Shaping a minibinder against a CheW-like domain

The site on this CheW-like domain-containing protein, from an unclassified Gemmatimonadota bacterium, posed a problem of mixed chemistry. Leucines, valines and prolines offered greasy surface, but among them lay arginines and exposed backbone groups, which are costly to strip of water unless given a polar partner. All structures and binding effects described here were calculated, and none was measured in a laboratory.

Target sequence: MTRAYLIVEGSGALFALSQDAVREIVPARHFTRLPGAPAAVRGLLNVRGTLVPVLDLGAWFGHGRAGGGEGSVVIGVTEGRALGLLVDDVHEVSEFADRDFVPPGAEVTDTAVMGLGHFGDRIVLAVDLQELARQTLA

Starting binder, 66 residues: SRKLTKEEKEEFMDEEFEAYNGAAVDLVVSGLEKGYSLEEIKKKVAEVEDDPDYIEIFFEKVKKKQ

In silico complex, binder last:
Amino acid sequence: MTRAYLIVEGSGALFALSQDAVREIVPARHFTRLPGAPAAVRGLLNVRGTLVPVLDLGAWFGHGRAGGGEGSVVIGVTEGRALGLLVDDVHEVSEFADRDFVPPGAEVTDTAVMGLGHFGDRIVLAVDLQELARQTLA
Amino acid sequence: SRKLTKEEKEEFMDEEFEAYNGAAVDLVVSGLEKGYSLEEIKKKVAEVEDDPDYIEIFFEKVKKKQ
Repeated sequence: MTRAYLIVEGSGALFALSQDAVREIVPARHFTRLPGAPAAVRGLLNVRGTLVPVLDLGAWFGHGRAGGGEGSVVIGVTEGRALGLLVDDVHEVSEFADRDFVPPGAEVTDTAVMGLGHFGDRIVLAVDLQELARQTLA
Repeated sequence: SRKLTKEEKEEFMDEEFEAYNGAAVDLVVSGLEKGYSLEEIKKKVAEVEDDPDYIEIFFEKVKKKQ
């Protein structure tokens, strides 16, 4: 069985996000940084009058801050609550079977990493949005 | 005339509020639990949200979760 994944790019790295968790994609814009938030949390974004925290996806995984160009925020919903993921590019929706992902190696300690796959000749990191949200708000 | 229509409306808004705002509320609660200033956090929120009614409801939810 295959599942649909949104392929996104942050700081030169590719990530696969389950399409089922993606609610919408909005343009990146000014964020207000909160005291005490993790460094990769860029701040709060106002989405049609509501506040959504925004995580710099590439920075969270150690790839550096998102670029200063026109970026996007992918609004994901996990356990009924929204989290924004700041990315540099949104590529496409691709289908992957479970066998298309290999388990991360033992050196990968972040439990939000579900596996590694390929998008063309590039490595793509499958990310568990529920676990990512839990880690971000801890 | 119906009584408590505002309450019924607020209960519906509470469920919808959690779906769209709960993560932001949780992030603020976490900052407060770490000892950061509520007043500083309010100033930061005001940088991106200018609706005083929304801000009041938002911080009511923060208080309930503390």

Each mutant was compared with the template, the best binder so far, which was initially the starting sequence. All mutations were in the binder.

The first mutant was A23S/Y36E. Ala23, in the binder's second helix, rested on target Pro53 and Leu137, while Tyr36, in the following loop, covered target Pro35 and Gly36. The pair was predicted to bind far worse, and no reliable pose emerged. A charge may have suited the nonpolar proline-glycine surface poorly, but the two mutations could not be separated.

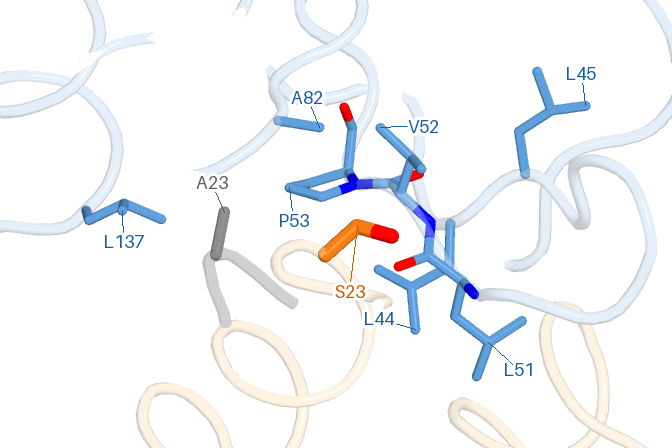
A23S, overlaid on the earlier pose near target Pro53, Ala82 and Leu137, with the old side chain gray, the new one orange and target residues blue. These views use one predicted model apiece and draw its polar contacts as dashes; some don't hold up in repeat predictions, and the text doesn't count them.

A19H/Y36F paired a change at that tyrosine with one at Ala19, whose backbone hydrogen-bonded to target Ala82. The modelled interaction stayed about the same. His19 lay against target Gly80, and Phe36 still covered Pro35 and Gly36, suggesting that the tyrosine hydroxyl was dispensable.

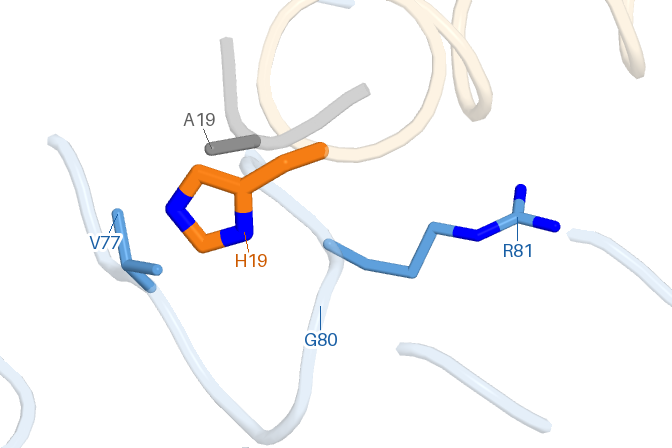
A19H beside target Val77, Gly80 and Arg81.

A23E/L27F enlarged both Ala23 and Leu27, which sat a helical turn away on target Leu34, Ala37 and Leu137. The calculation strongly disfavored it. Glu23 formed a salt bridge with target Arg81, and Phe27 shifted to target Val41, Pro53, Thr136 and Leu137. Extra bulk may have changed how the helix sat, at a cost the new contacts could not repay.

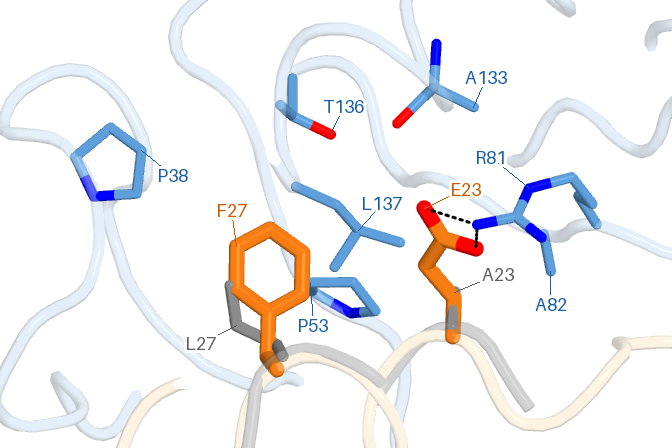
A23E and L27F among target Pro53, Arg81, Thr136 and Leu137.

F12R replaced a first-helix phenylalanine that had no lasting target contact. It was predicted to be harmless. Arg12 made none either, and although binder Tyr20 gained hydrogen bonds to target Glu24 and Arg48, Ala19 lost its backbone bond.

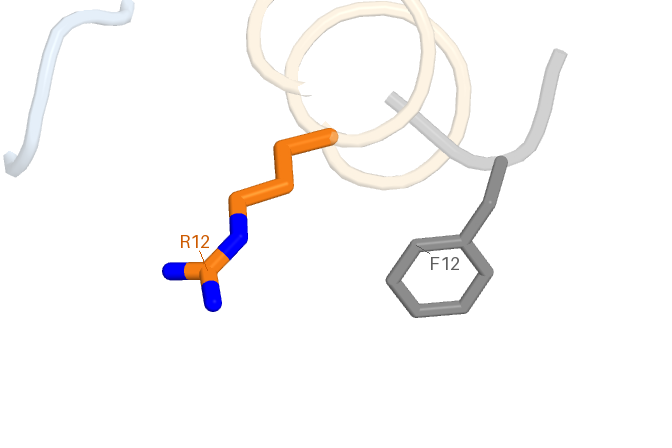
F12R, with the old binder overlaid on the new pose and no target residue near enough to draw.

V45Y altered a third-helix valine that grazed target Thr32, Leu44 and Leu51. The mutant was predicted to bind far more weakly and had no dependable pose. There was probably too little room for an aromatic ring.

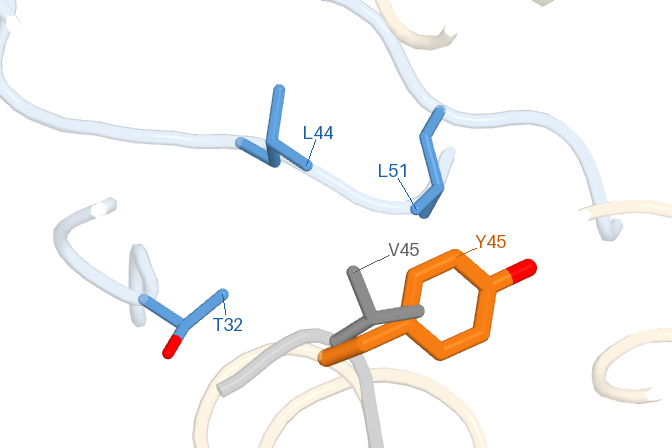
V45Y near target Thr32, Leu44 and Leu51.

P52E changed a fourth-helix proline lying clear of the target. Predicted binding was essentially unchanged. The glutamate also stayed clear, which probably explained the tolerance.

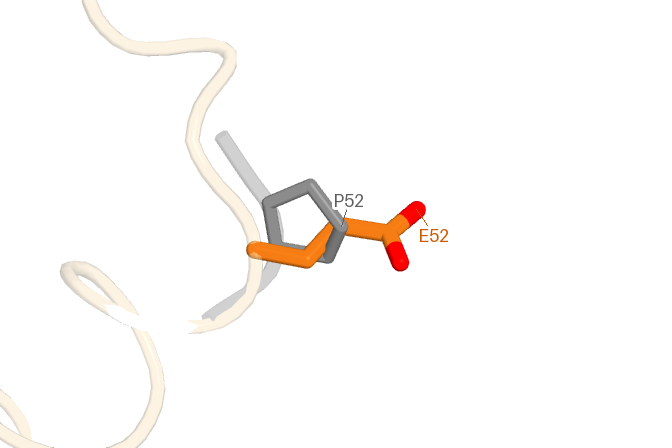
P52E, with no target residue close enough to draw.

In V28K/K44Q/E49L, Val28 had brushed target Leu34, Lys44 had met target Thr32 and Arg33, and Glu49 had hydrogen-bonded to target Asn46 while leaning on Leu51. The modelled interaction became much weaker, with no trustworthy pose. A charge beside a leucine or the loss of a polar partner for Asn46 could have been responsible.

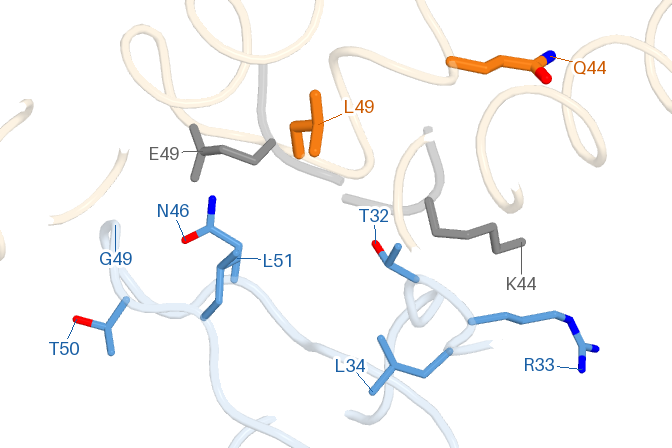
K44Q and E49L near target Thr32, Arg33, Asn46 and Leu51.

E18F replaced a second-helix glutamate that formed a salt bridge with target Arg81. The calculation showed no real preference. Phe18 only skimmed target Gly80 and Arg81, while binder Ala19 gained a backbone bond to Gly80. This salt bridge appeared expendable.

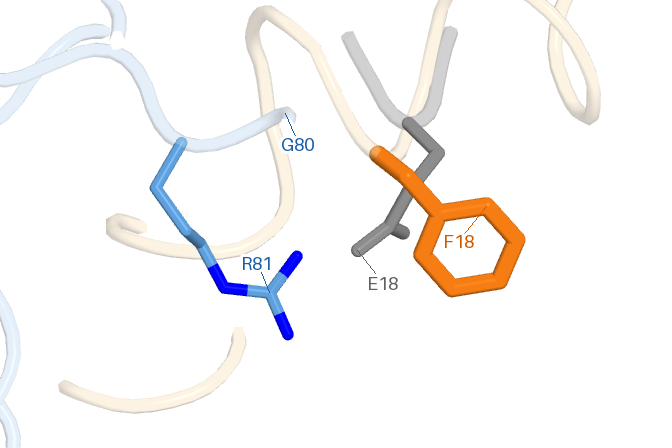
E18F beside target Gly80 and Arg81.

D26W/Y36I/K44T changed Asp26, the other salt-bridge partner of target Arg81, along with Tyr36 and Lys44 on the target's Thr32 to Gly36 loop. It was predicted to bind worse. Ile36 and Thr44 both still lay on that loop, but Trp26 hardly reached target Leu137 and Ala138. The lost charge pair was one plausible cause, as was looser packing by binder Ile41 and Val48.

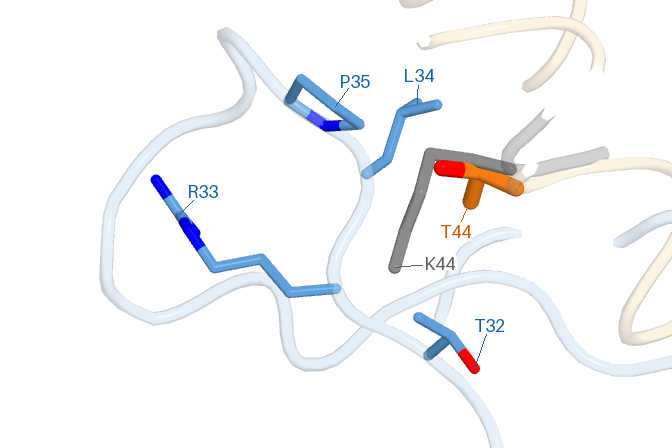
K44T against target Thr32, Arg33, Leu34 and Pro35.

L27R/F58Y altered two hydrophobic contacts, Leu27 on the patch around target Leu34 and fourth-helix Phe58 on target Leu51. The combination was predicted to be very harmful, and its pose was uncertain. Burying arginine among nonpolar groups was the likelier problem, though the added hydroxyl could also have contributed.

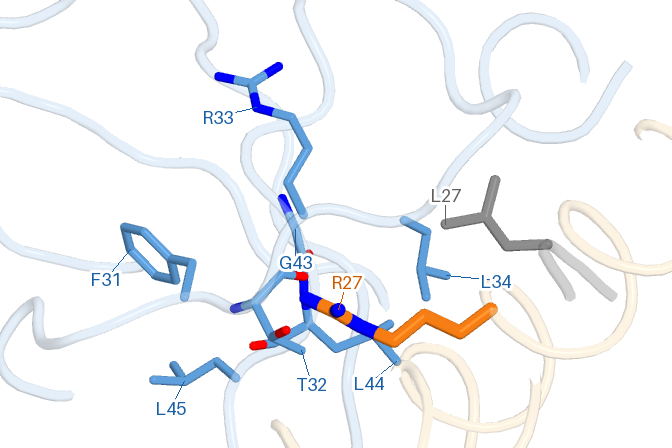
L27R, overlaid on the earlier pose near target Phe31, Leu34 and Leu44.

R2K/Y36E/E49Q changed Arg2, which had no stable target contact, Tyr36 on target Pro35 and Gly36, and Glu49 on target Asn46 and Leu51. It was heavily disfavored by the calculation and found no convincing pose. Sharing this outcome with the first mutant cast suspicion on Glu36, their common mutation.

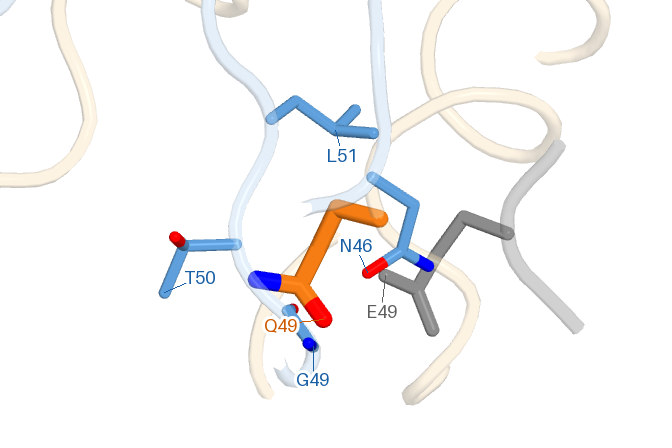
E49Q, overlaid on the earlier pose near target Asn46, Gly49 and Leu51.

F12R/G31L combined the earlier arginine substitution with a change at second-helix Gly31, which only just reached target Pro35. This mutant was predicted to bind better and became the template. Leu31 settled on target Leu34 and Gly36, Arg12 brushed target Arg48, and binder Phe17 gained contact with target Arg48 and Thr50. Since F12R alone had been neutral, the gain probably came from leucine covering nonpolar surface that glycine could not, perhaps with help from Arg12.

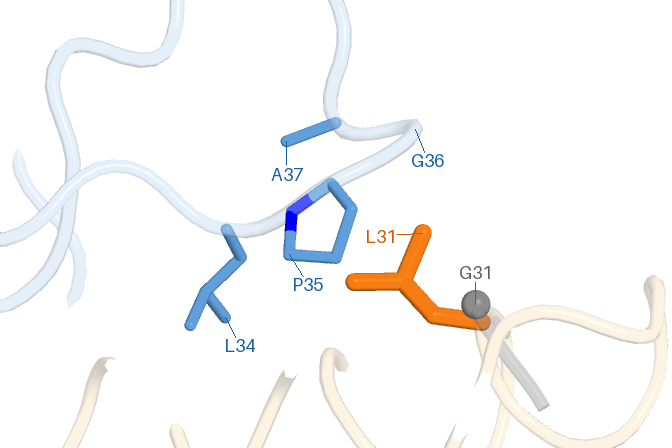
G31L against target Leu34, Pro35, Gly36 and Ala37.

G22F/K34H changed two second-helix residues in faint contact with target Arg81 and Ala138, respectively. The modelled interaction got weaker. Phe22 merely grazed target Gly80 and His34 held no contact, while binder Ala19 lost its backbone bond and Tyr20 lost some packing. The ring may have nudged the helix out of place.

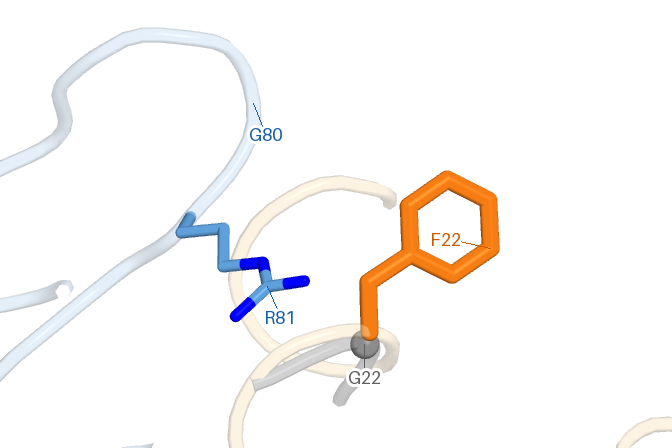
G22F near target Gly80 and Arg81.

D26W/Y36M revisited Asp26, paired with target Arg81, and Tyr36, over target Pro35 and Gly36. The mutant was predicted to bind more weakly. Met36 kept the loop contacts, but Trp26 found no lasting partner. Both mutants carrying D26W had thus lost ground, hinting that this salt bridge mattered, although it was never removed alone.

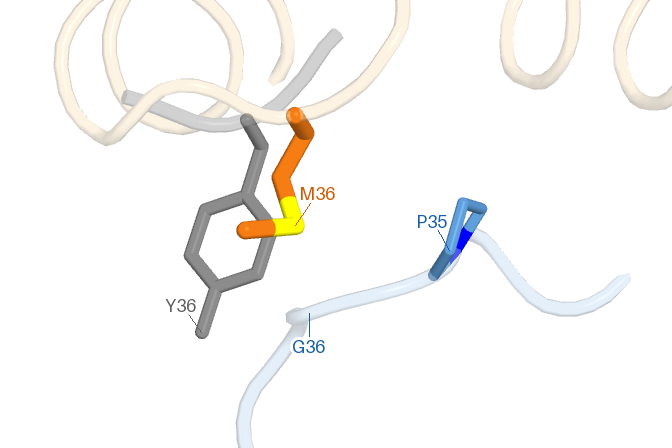
Y36M over target Pro35 and Gly36.

A23S was then made by itself, at an alanine now touching target Pro53, Arg81 and Ala82. The calculation favored it, and it became the template. Ser23 stayed on Pro53 and hydrogen-bonded to the backbone of Ala82, while binder Leu27 also reached Pro53. A small hydroxyl apparently satisfied a backbone group without glutamate's bulk. This further implicated Y36E in the first mutant, though the templates differed.

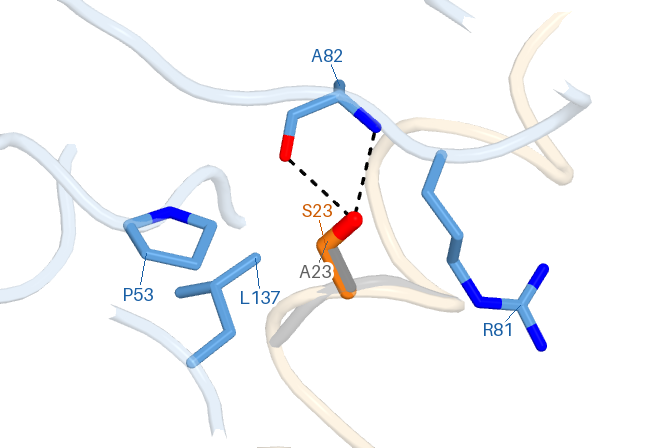
A23S beside target Pro53, Arg81, Ala82 and Leu137.

In E10R/A19P/E49Q, Glu10 had lacked steady target contact, Ala19 had lain on target Val77, Gly80 and Arg81 with a backbone bond to Ala82, and Glu49 had hydrogen-bonded to target Asn46. The mutant was predicted to bind more tightly and was carried forward. Arg10 remained free, Pro19 kept alanine's contacts, and Gln49 bonded to the backbone of target Gly49. Binder Arg12 gained a backbone partner in target Arg48 and binder Glu18 paired with Arg81 again, although binder Asn21 lost contacts. Proline may have steadied the start of the second helix, but no single mutation could be credited.

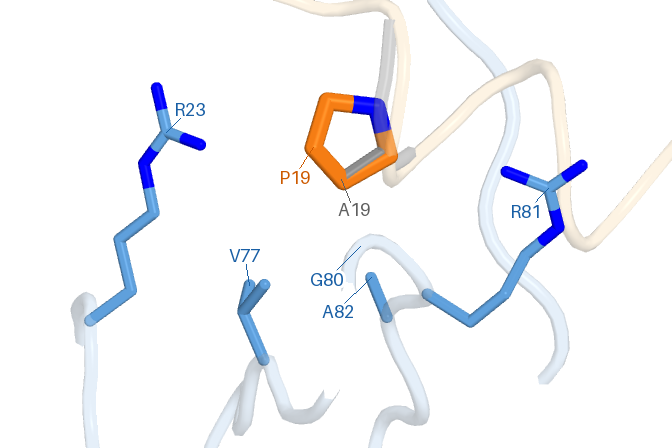
A19P near target Val77, Gly80, Arg81 and Ala82.

Y36W/Y54L changed Tyr36, still on target Pro35 and Gly36, and fourth-helix Tyr54, now on target Gly49. Binding was predicted to be worse, so the template was kept. Both replacements preserved those contacts, but the newly gained bonds of binder Arg12 and Glu18 disappeared. The local contacts did not explain why.

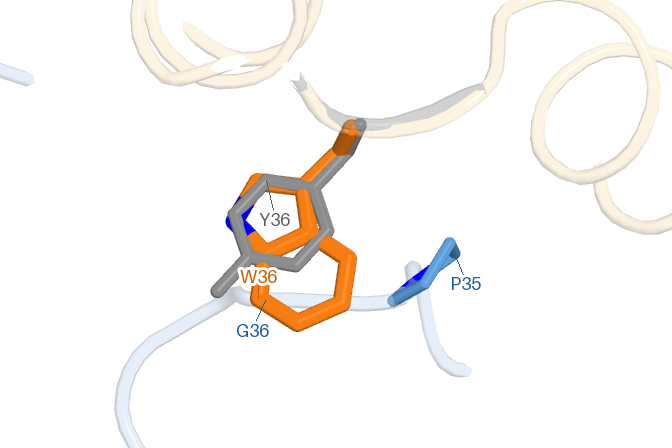
Y36W over target Pro35 and Gly36.

The best design overall carried E10R/F12R/A19P/A23S/G31L/E49Q. It was predicted to bind far better than the starting binder, with a confidently modelled interface.

Final sequence: SRKLTKEEKRERMDEEFEPYNGSAVDLVVSLLEKGYSLEEIKKKVAEVQDDPDYIEIFFEKVKKKQ

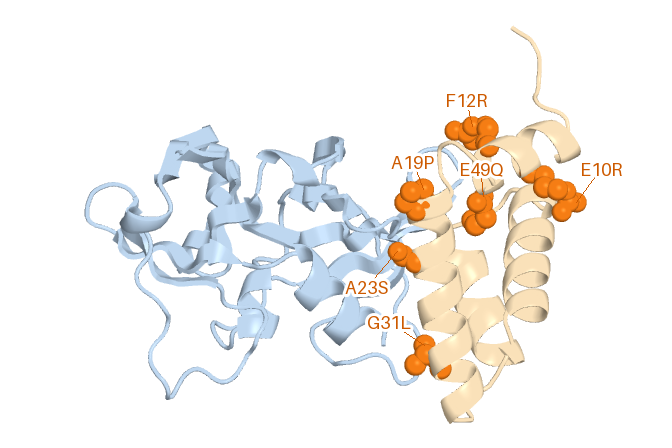
The final complex, with the target pale blue, the binder pale orange and the side chains changed from the start as orange spheres.

The predictions favored a binder whose second helix carried much of the interface. Position 23 did best with a small hydrogen-bond donor for the backbone of target Ala82, and position 19 suited proline beside target Val77. Binder Tyr20 covered target Val47, Val52 and Ile75, while Asp26 seemed a more valuable partner for target Arg81 than Glu18. Around target Leu34 to Gly36, the favored side chains were leucines at 27 and 31 and tyrosine or phenylalanine at 36. The third helix added hydrogen bonds to target Thr32 and Asn46, with a compact valine at 45, a polar residue at neighboring 49, and fourth-helix Phe58 on target Leu51 completing the surface.

The calculations argued most directly against a large ring at binder position 45. On evidence from combined mutations, they also discouraged charge at 27 or 36, bulk at 22, 23 or 27, and tryptophan at 26.